The target is a putative pyridoxamine 5'-phosphate oxidase domain from Actinomycetes.

Target sequence: MALTENDRAELLAEPLSAVLSVAAGESRGPLSVPLWFLHDTASGDLLMTTEEASRKVALLRASRRATVLVQRSAPTMRYAAAEGAVSFSPTDRDLLYRIVDRYLPAEHRDHYVARSPVDTFVTVRLTPQRWIGGDLGPAASLPPVEG

Starting binder sequence: DDDDENENDPRVRPNKAFMKDIMKDYFKSMGDDEMAAKVESMSYAQLKRLARSNAGLVGMFSFAD

Folding the sequences together gives this model.
Amino acid sequence: MALTENDRAELLAEPLSAVLSVAAGESRGPLSVPLWFLHDTASGDLLMTTEEASRKVALLRASRRATVLVQRSAPTMRYAAAEGAVSFSPTDRDLLYRIVDRYLPAEHRDHYVARSPVDTFVTVRLTPQRWIGGDLGPAASLPPVEG
Amino acid sequence: DDDDENENDPRVRPNKAFMKDIMKDYFKSMGDDEMAAKVESMSYAQLKRLARSNAGLVGMFSFAD
């Protein structure tokens, strides 16, 4: 079933890994890689930090468009994917902290953020123009597994 | 054995040094001292491959693809 805006926002608030997909040329399927993300609820944009010198950034700069998929399997099987324009900005430690805080406990988060070579990173901002998504219900609705 | 000498210099390749630092901490916290020791001698390519094959690391280092 199609997601409501509230169901989508709930999913995006969960600390789930995202899959970024970007065009990789006419003779290849898209590049798809996992990334951590932050949903900026004020703008509706998705923020991701990554290495400036990476292949994904070169492809993103050439295409200026991408798709980001977020999915979960519990309590219900739910997904949402945004397609839209991408833009770039420098990464600082405050932004890195806002992303990483979603995924790492404080002990590991502080070390990770403090040691990150943020001057080698870029922030990729995806501005959604289209959403698709659905909720497939609980996996518990499947027949029980014997044994 | 596959390392470029510049690859090991944190002034030249800060992301390799960062990956080693974080991965050693991660494996020690999991009680895997053997892997924590192995990380020190890994090339950048090996570290990226290790990150991709470990669910606990993939998000931390996907920036390096």

All complexes here are computer models, and every binding outcome is predicted from them rather than measured.

The first variant is R11H+E40K, in the binder's helices 1 and 2, where neither original residue holds a steady contact. Predicted binding is about the same, so the starting design remains the parent sequence. H11 lies against target E51, A53 and T120, while K40 makes no lasting contact. Binder D25 trades its hydrogen bond from target H108 to H111. Extra contact alone apparently need not bring a gain.

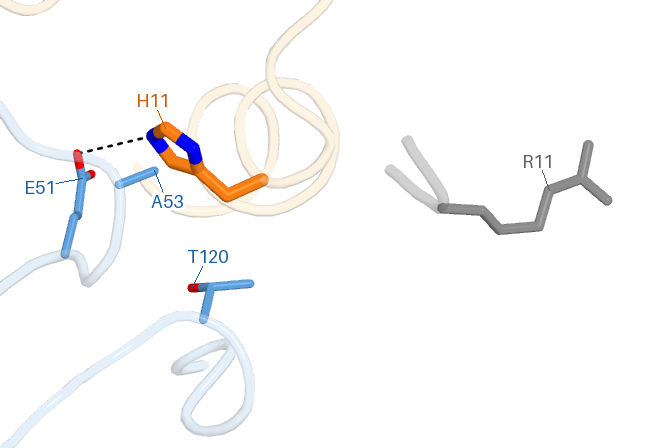
R11H beside target E51, A53 and T120, with the old side chain gray, the new one orange and target residues blue. Dashes in these pictures mark polar contacts in a single prediction; only those that persist from model to model count as bonds in the text.

Next is D25A+F63Q. D25, in helix 1, hydrogen-bonds to target H108 and leans on H111. F63, in helix 4, packs against target T50 and F121, and its backbone bonds to T50, E51 and K56. Predicted affinity is lower, and the model cannot place the binder reliably. A polar glutamine may suit the site near F121 poorly, but the loss of D25's carboxylate could also contribute.

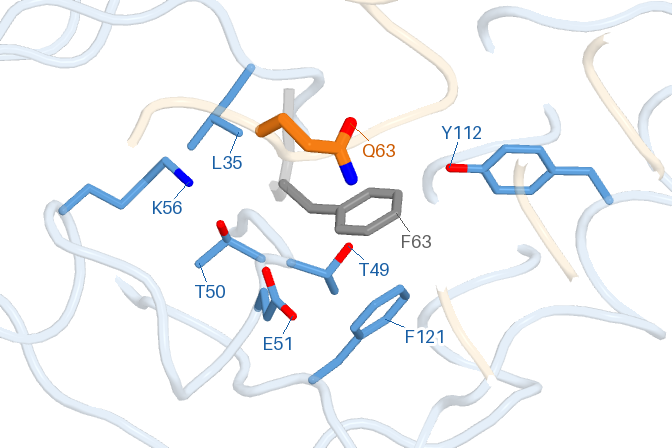
F63Q with target T50, E51, K56 and F121.

In P14A+K24S+D65F, helix 1 residue P14 rests on target P117, K24 has no steady partner, and terminal D65 only grazes target V33, S54, R55 and K56. Predicted binding is stronger, making this the parent sequence. A14 keeps the P117 contact, S24 stays free, and F65 packs on target P34. Binder R11 reaches target T120, although the D25 bond to target H108 and the S62 backbone bond to target K56 disappear. An aromatic ring against proline is a plausible gain, but no replacement is isolated.

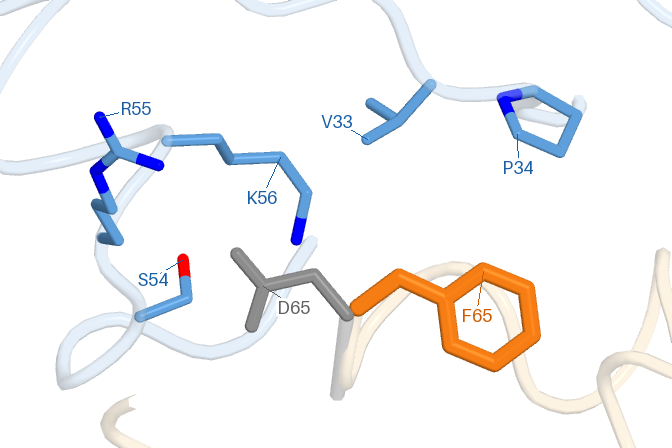
D65F near target V33, P34 and K56.

F18A+F61M+F65L replaces three phenylalanines. F18, in helix 1, sits against target Y112, R115, S116 and P117; F61, in helix 4, has no stable target contact; F65 touches P34. Predicted binding is much weaker, with no dependable placement. The likeliest cause is F18A, since a methyl group cannot cover the surface that the ring did.

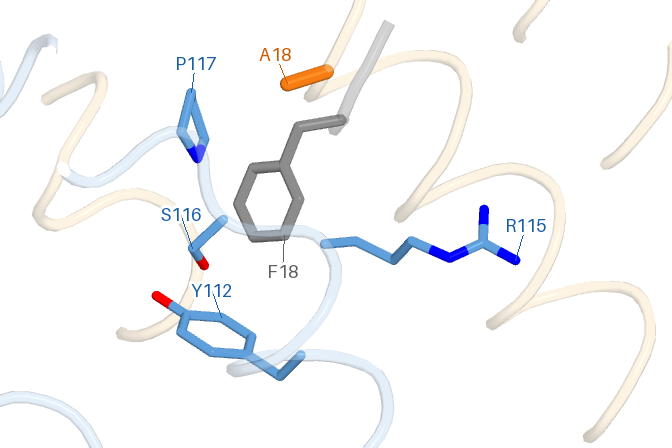
F18A with target Y112, R115, S116 and P117.

N15Y+M60R alters both main binding helices. N15, in helix 1, hydrogen-bonds to target E51 and T120. M60, in helix 4, packs against target W36, L104 and Y112, with a backbone bond to Y112. Here predicted affinity is far lower. Y15 lies on target E51 and F121 without the old hydrogen bonds, while R60 keeps methionine's contacts. Binder D25 regains target H108, but A14 leaves target P117 and binder Y44 loses a bond to E51. Tyrosine may crowd a polar site, and arginine may pay for bringing charge into a hydrophobic one.

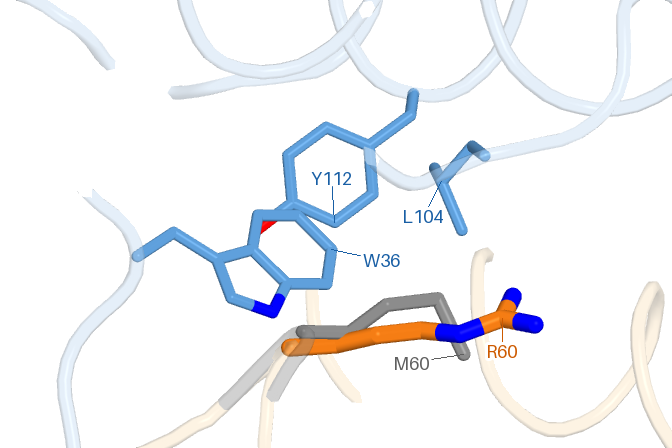
M60R among target W36, L104 and Y112.

F18N+G59A+M60E changes the ring beside target Y112 and P117, a helix 4 glycine that brushes target W36, and the methionine next to it. The result is much weaker predicted binding and no trustworthy pose. Two hydrophobic side chains become polar together, which probably removes much of the packing around Y112.

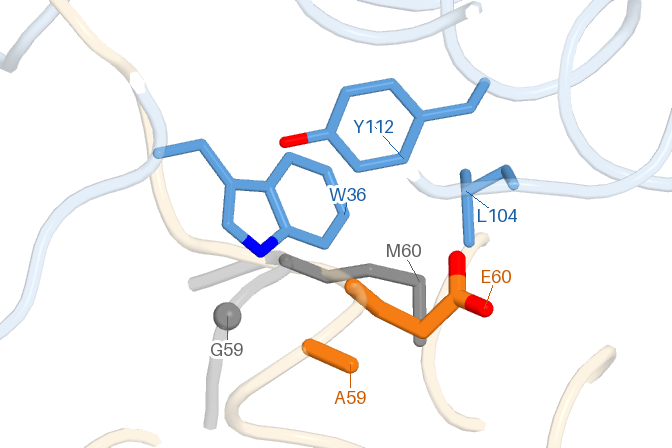
M60E and G59A with target W36, L104 and Y112.

With R11H+A14L+F65L, the residues replaced touch target T120, P117 and P34, respectively. Predicted affinity comes out lower. H11 stays on T120, L14 packs there too instead of on P117, and L65 merely skims target V33 and K56. R11H was tolerated in the first variant, so the lost contacts with the two target prolines seem the better explanation.

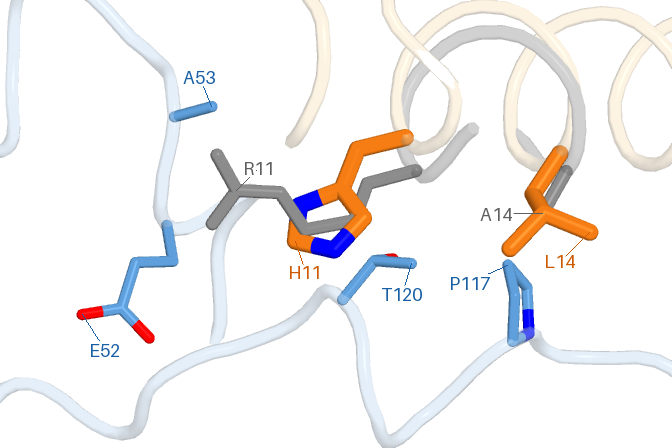
R11H and A14L near target A53, P117 and T120.

N15T+D21N+M60E involves N15's bonds to target E51 and T120, the salt bridge from helix 1 residue D21 to target R115, and M60's hydrophobic site. Predicted binding is weaker. T15 preserves both hydrogen bonds and E60 retains methionine's contacts, but neutral N21 only packs on R115, and binder A14 slips off target P117. The missing salt bridge and a carboxylate beside target W36 and L104 are both plausible costs.

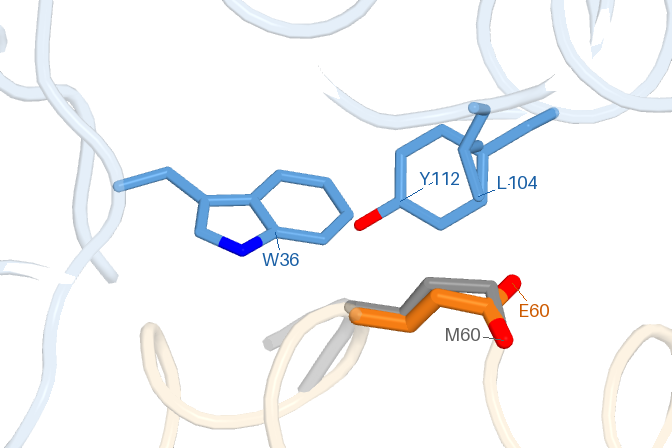
M60E among target W36, L104 and Y112.

S29E+E40K changes residues in helices 1 and 2 that have no steady target contact. Predicted affinity is higher, and both replacements enter the parent sequence. E29 hydrogen-bonds to target H108 despite the like charge of nearby target E107, while K40 still has no partner. Since E40K brought no evident gain alongside R11H, the longer reach of glutamate to H108 is the likelier benefit.

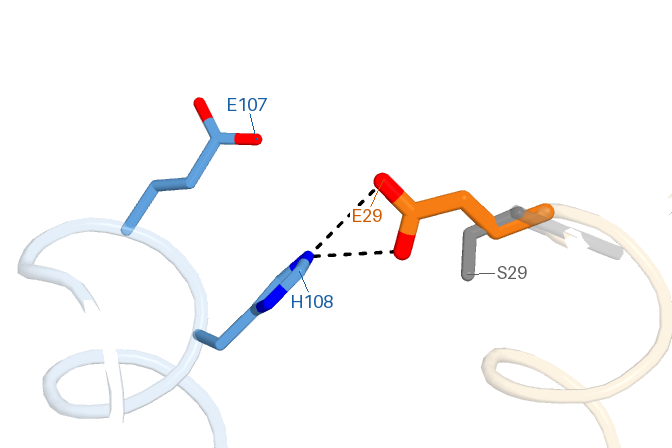
S29E with target E107 and H108.

R11Q+F18A+D21I lies wholly in helix 1, where R11 touches target T120, F18 fills the site by Y112 and P117, and D21 pairs with R115. Predicted binding is far weaker, and the binder's position is uncertain. Removing both the ring and the salt bridge probably leaves this helix little to hold on to.

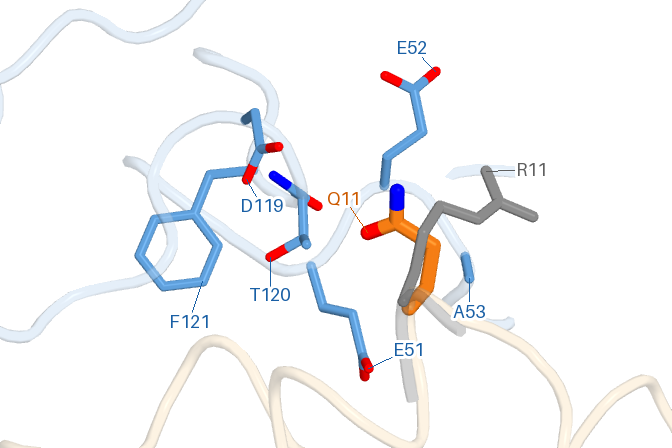
R11Q near target E51, A53 and T120.

G59Y+F63W enlarges two helix 4 residues, the glycine grazing target W36 and the phenylalanine on target T50 and F121. Predicted affinity is essentially unchanged, and the parent sequence stays. Y59 packs on target S17, P34 and W36. W63 keeps the old contacts, adds packing on E51 and hydrogen-bonds to target Y112. Binder R11 gains a salt bridge to target E52 and N15 packs on T120, while F65 leaves P34. There seems to be room for large rings, though the contacts don't explain why nothing is gained.

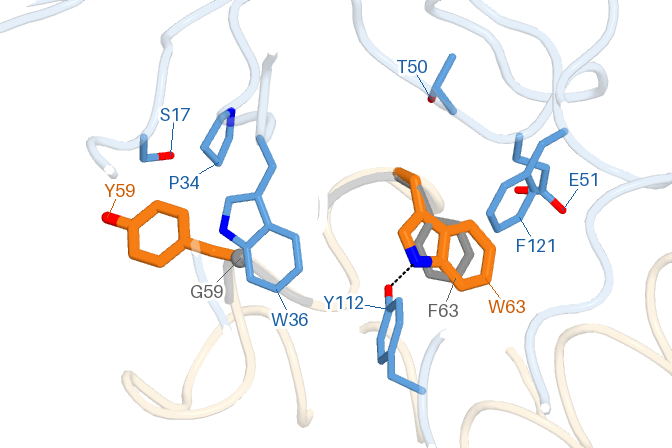
F63W and G59Y with target S17, P34, W36, T50, Y112 and F121.

In F18E+V58I+F63Y, F18 starts against target Y112 and P117, helix 4 residue V58 lightly touches target P34, and F63 lies on T50 and F121. Much lower predicted affinity follows, without a reliable pose. The other two replacements are conservative, so suspicion falls on the charged glutamate in place of F18's ring.

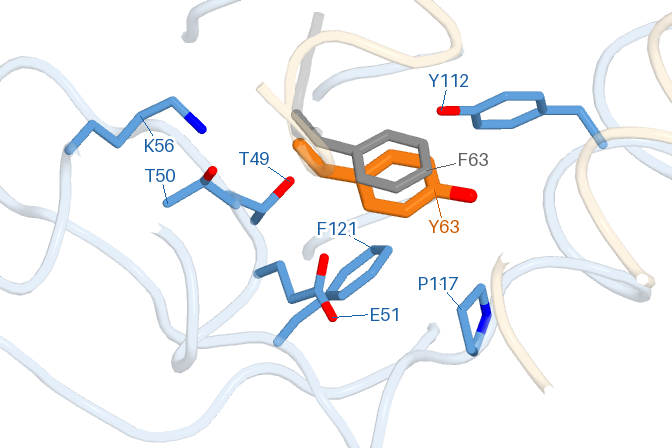
F63Y with target T50, E51, K56 and F121.

F18S+G59Y+F65W again replaces the ring by target Y112, along with the glycine near W36 and the terminal phenylalanine, which packed on P34 when introduced. Predicted binding is much weaker, and no convincing complex emerges. G59Y was tolerated earlier and F65W stays aromatic, which points to serine being too small and polar for position 18.

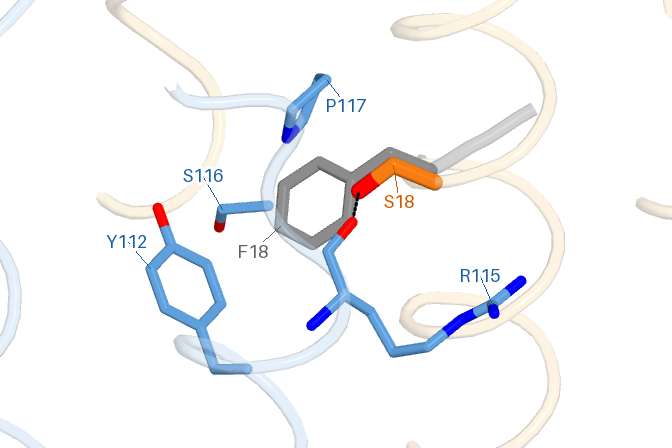
F18S with target Y112, R115, S116 and P117.

D21A+Y44F+F63Y concerns the salt bridge to target R115, a hydrogen bond from Y44 in helix 3 to target E51, and the ring on T50 and F121. Predicted affinity is lower. A21 and F44 hardly reach their former partners, whereas Y63 retains phenylalanine's contacts and also packs on E51. Binder D25 takes over pairing with R115, and A14 loses target P117. The deleted carboxylate and hydroxyl probably matter, with D25 an incomplete substitute.

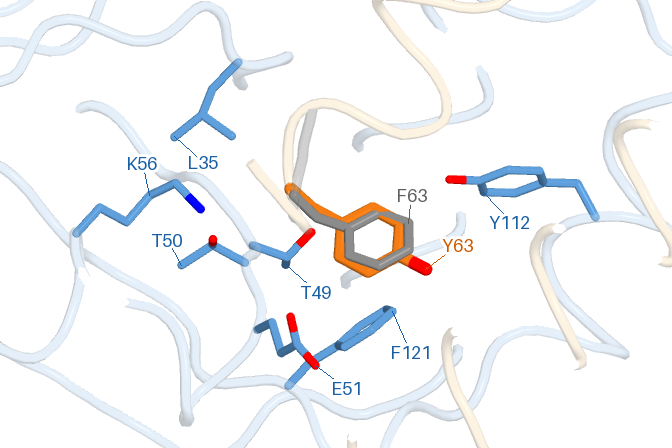
F63Y with target L35, T50, E51 and F121.

D1T+Y44K+S62P replaces the first residue, which grazes target R55, the tyrosine bonded to E51, and helix 4 residue S62, which packs on target P34 and L35 and bonds to the P34 backbone. The variant has weaker predicted binding. T1 has no steady contact and K44 forms a salt bridge with E51, but P62 scarcely touches P34 and L35. Binder N15 and F63 gain packing on E51, yet F63 loses its backbone bonds to T50 and E51, and M60 stops packing on target Y112. Proline cannot donate a hydrogen bond and may also distort this stretch.

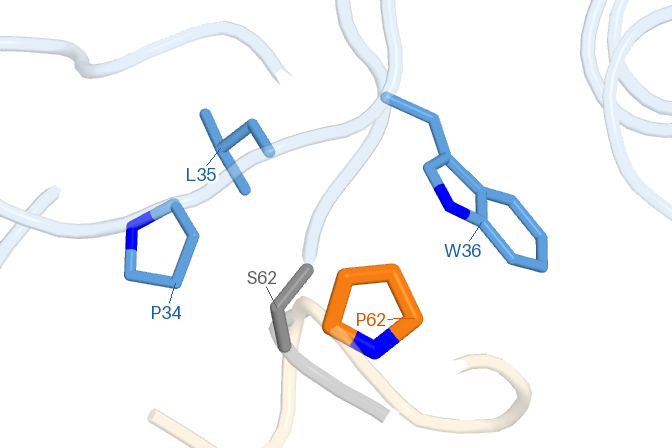
S62P beside target P34, L35 and W36.

N15R+F18Q+V58F changes the asparagine at target E51 and T120, the ring by Y112, and the valine at the edge of P34. Predicted affinity is far lower, and the model finds no secure placement. This fits the other F18 replacements, although the larger side chains at 15 and 58 could add to the damage.

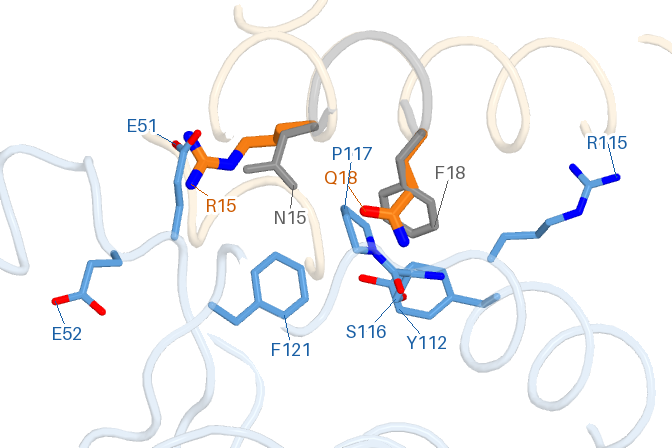
F18Q and N15R with target E51, Y112, R115 and P117.

In D9L+M30Q+F63P, loop residue D9 brushes target A53, M30 in helix 1 has no steady contact, and F63 combines packing on T50 and F121 with its backbone bonds. Predicted binding is stronger, so this becomes the parent sequence. Neither L9 nor Q30 holds a contact. P63 packs on target L35 and T50 and keeps the backbone bonds to T50, E51 and K56. Binder R11 gains packing on target A53 and N15 on E51, while F65 is off P34. An aromatic ring is evidently unnecessary at 63. Proline may steady the bonding backbone while remaining nonpolar, though the other replacements could share the credit.

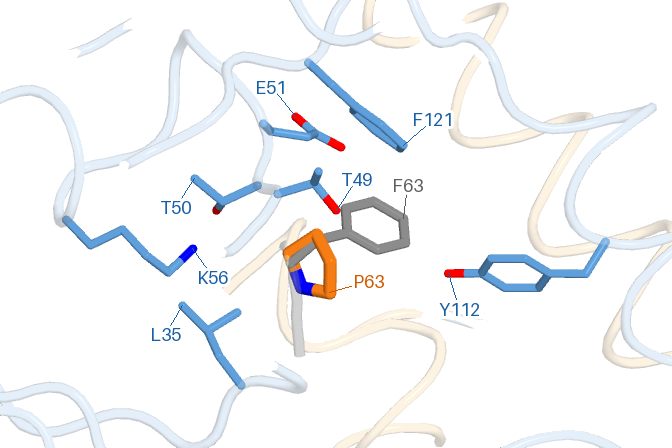
F63P with target L35, T50, E51 and K56.

I22Y+M60V replaces the helix 1 isoleucine on target H111 and Y112 and the methionine on W36, L104 and Y112. Predicted binding is much weaker, with no reliable pose. Tyrosine may be too bulky at 22, and branched valine too short to reach as methionine, arginine and glutamate can at 60.

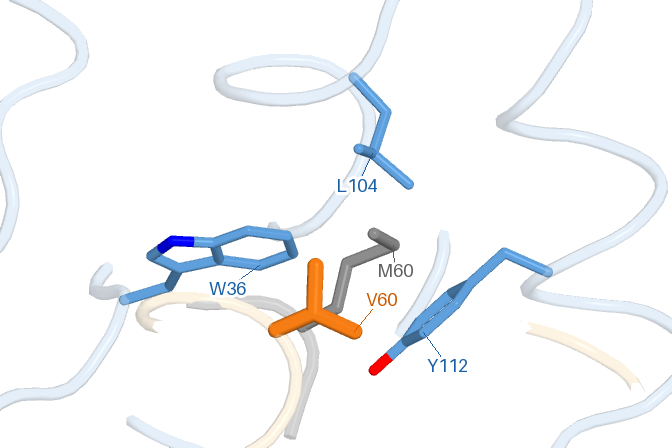
M60V among target W36, L104 and Y112.

The best design overall carries D9L+P14A+K24S+S29E+M30Q+E40K+F63P+D65F. It has a confidently modeled interface and much higher predicted affinity than the start.

Final binder sequence: DDDDENENLPRVRANKAFMKDIMSDYFKEQGDDEMAAKVKSMSYAQLKRLARSNAGLVGMFSPAF

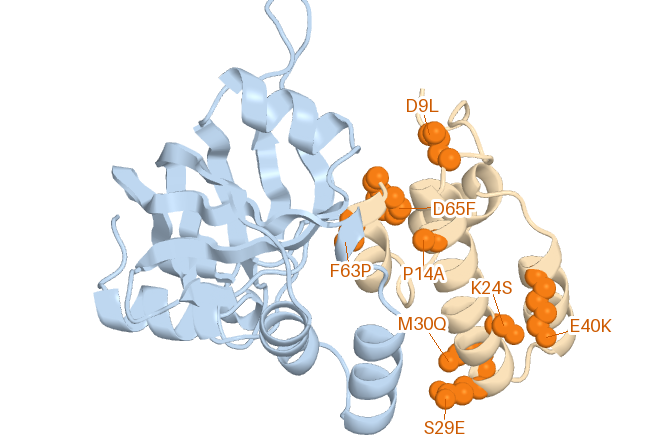
The final complex, with the target pale blue, the binder pale orange and side chains that differ from the start as orange spheres.

The predictions favor a binder that packs around target Y112 with F18, I22 and M60. Phenylalanine at 18 has the most support, as every variant with a smaller or polar residue there loses its pose, though always alongside other replacements. Position 60 appears to need a long, uncharged, hydrophobic side chain, and 22 is best left as isoleucine.

Around that core, the favored binder has a small residue at 14 against target P117, a compact hydrogen-bonding one at 15 for T120, acids at 21 and 29 for R115 and H108, and tyrosine at 44 for E51. Serine at 62 and proline at 63 hold the stretch that bonds to target P34, T50, E51 and K56. The models argue against charge at 60, bulk at 14 or 15, removing the acid at 21, proline at 62, and glutamine at 63, while larger rings at 59 and 63 add contacts without raising predicted affinity.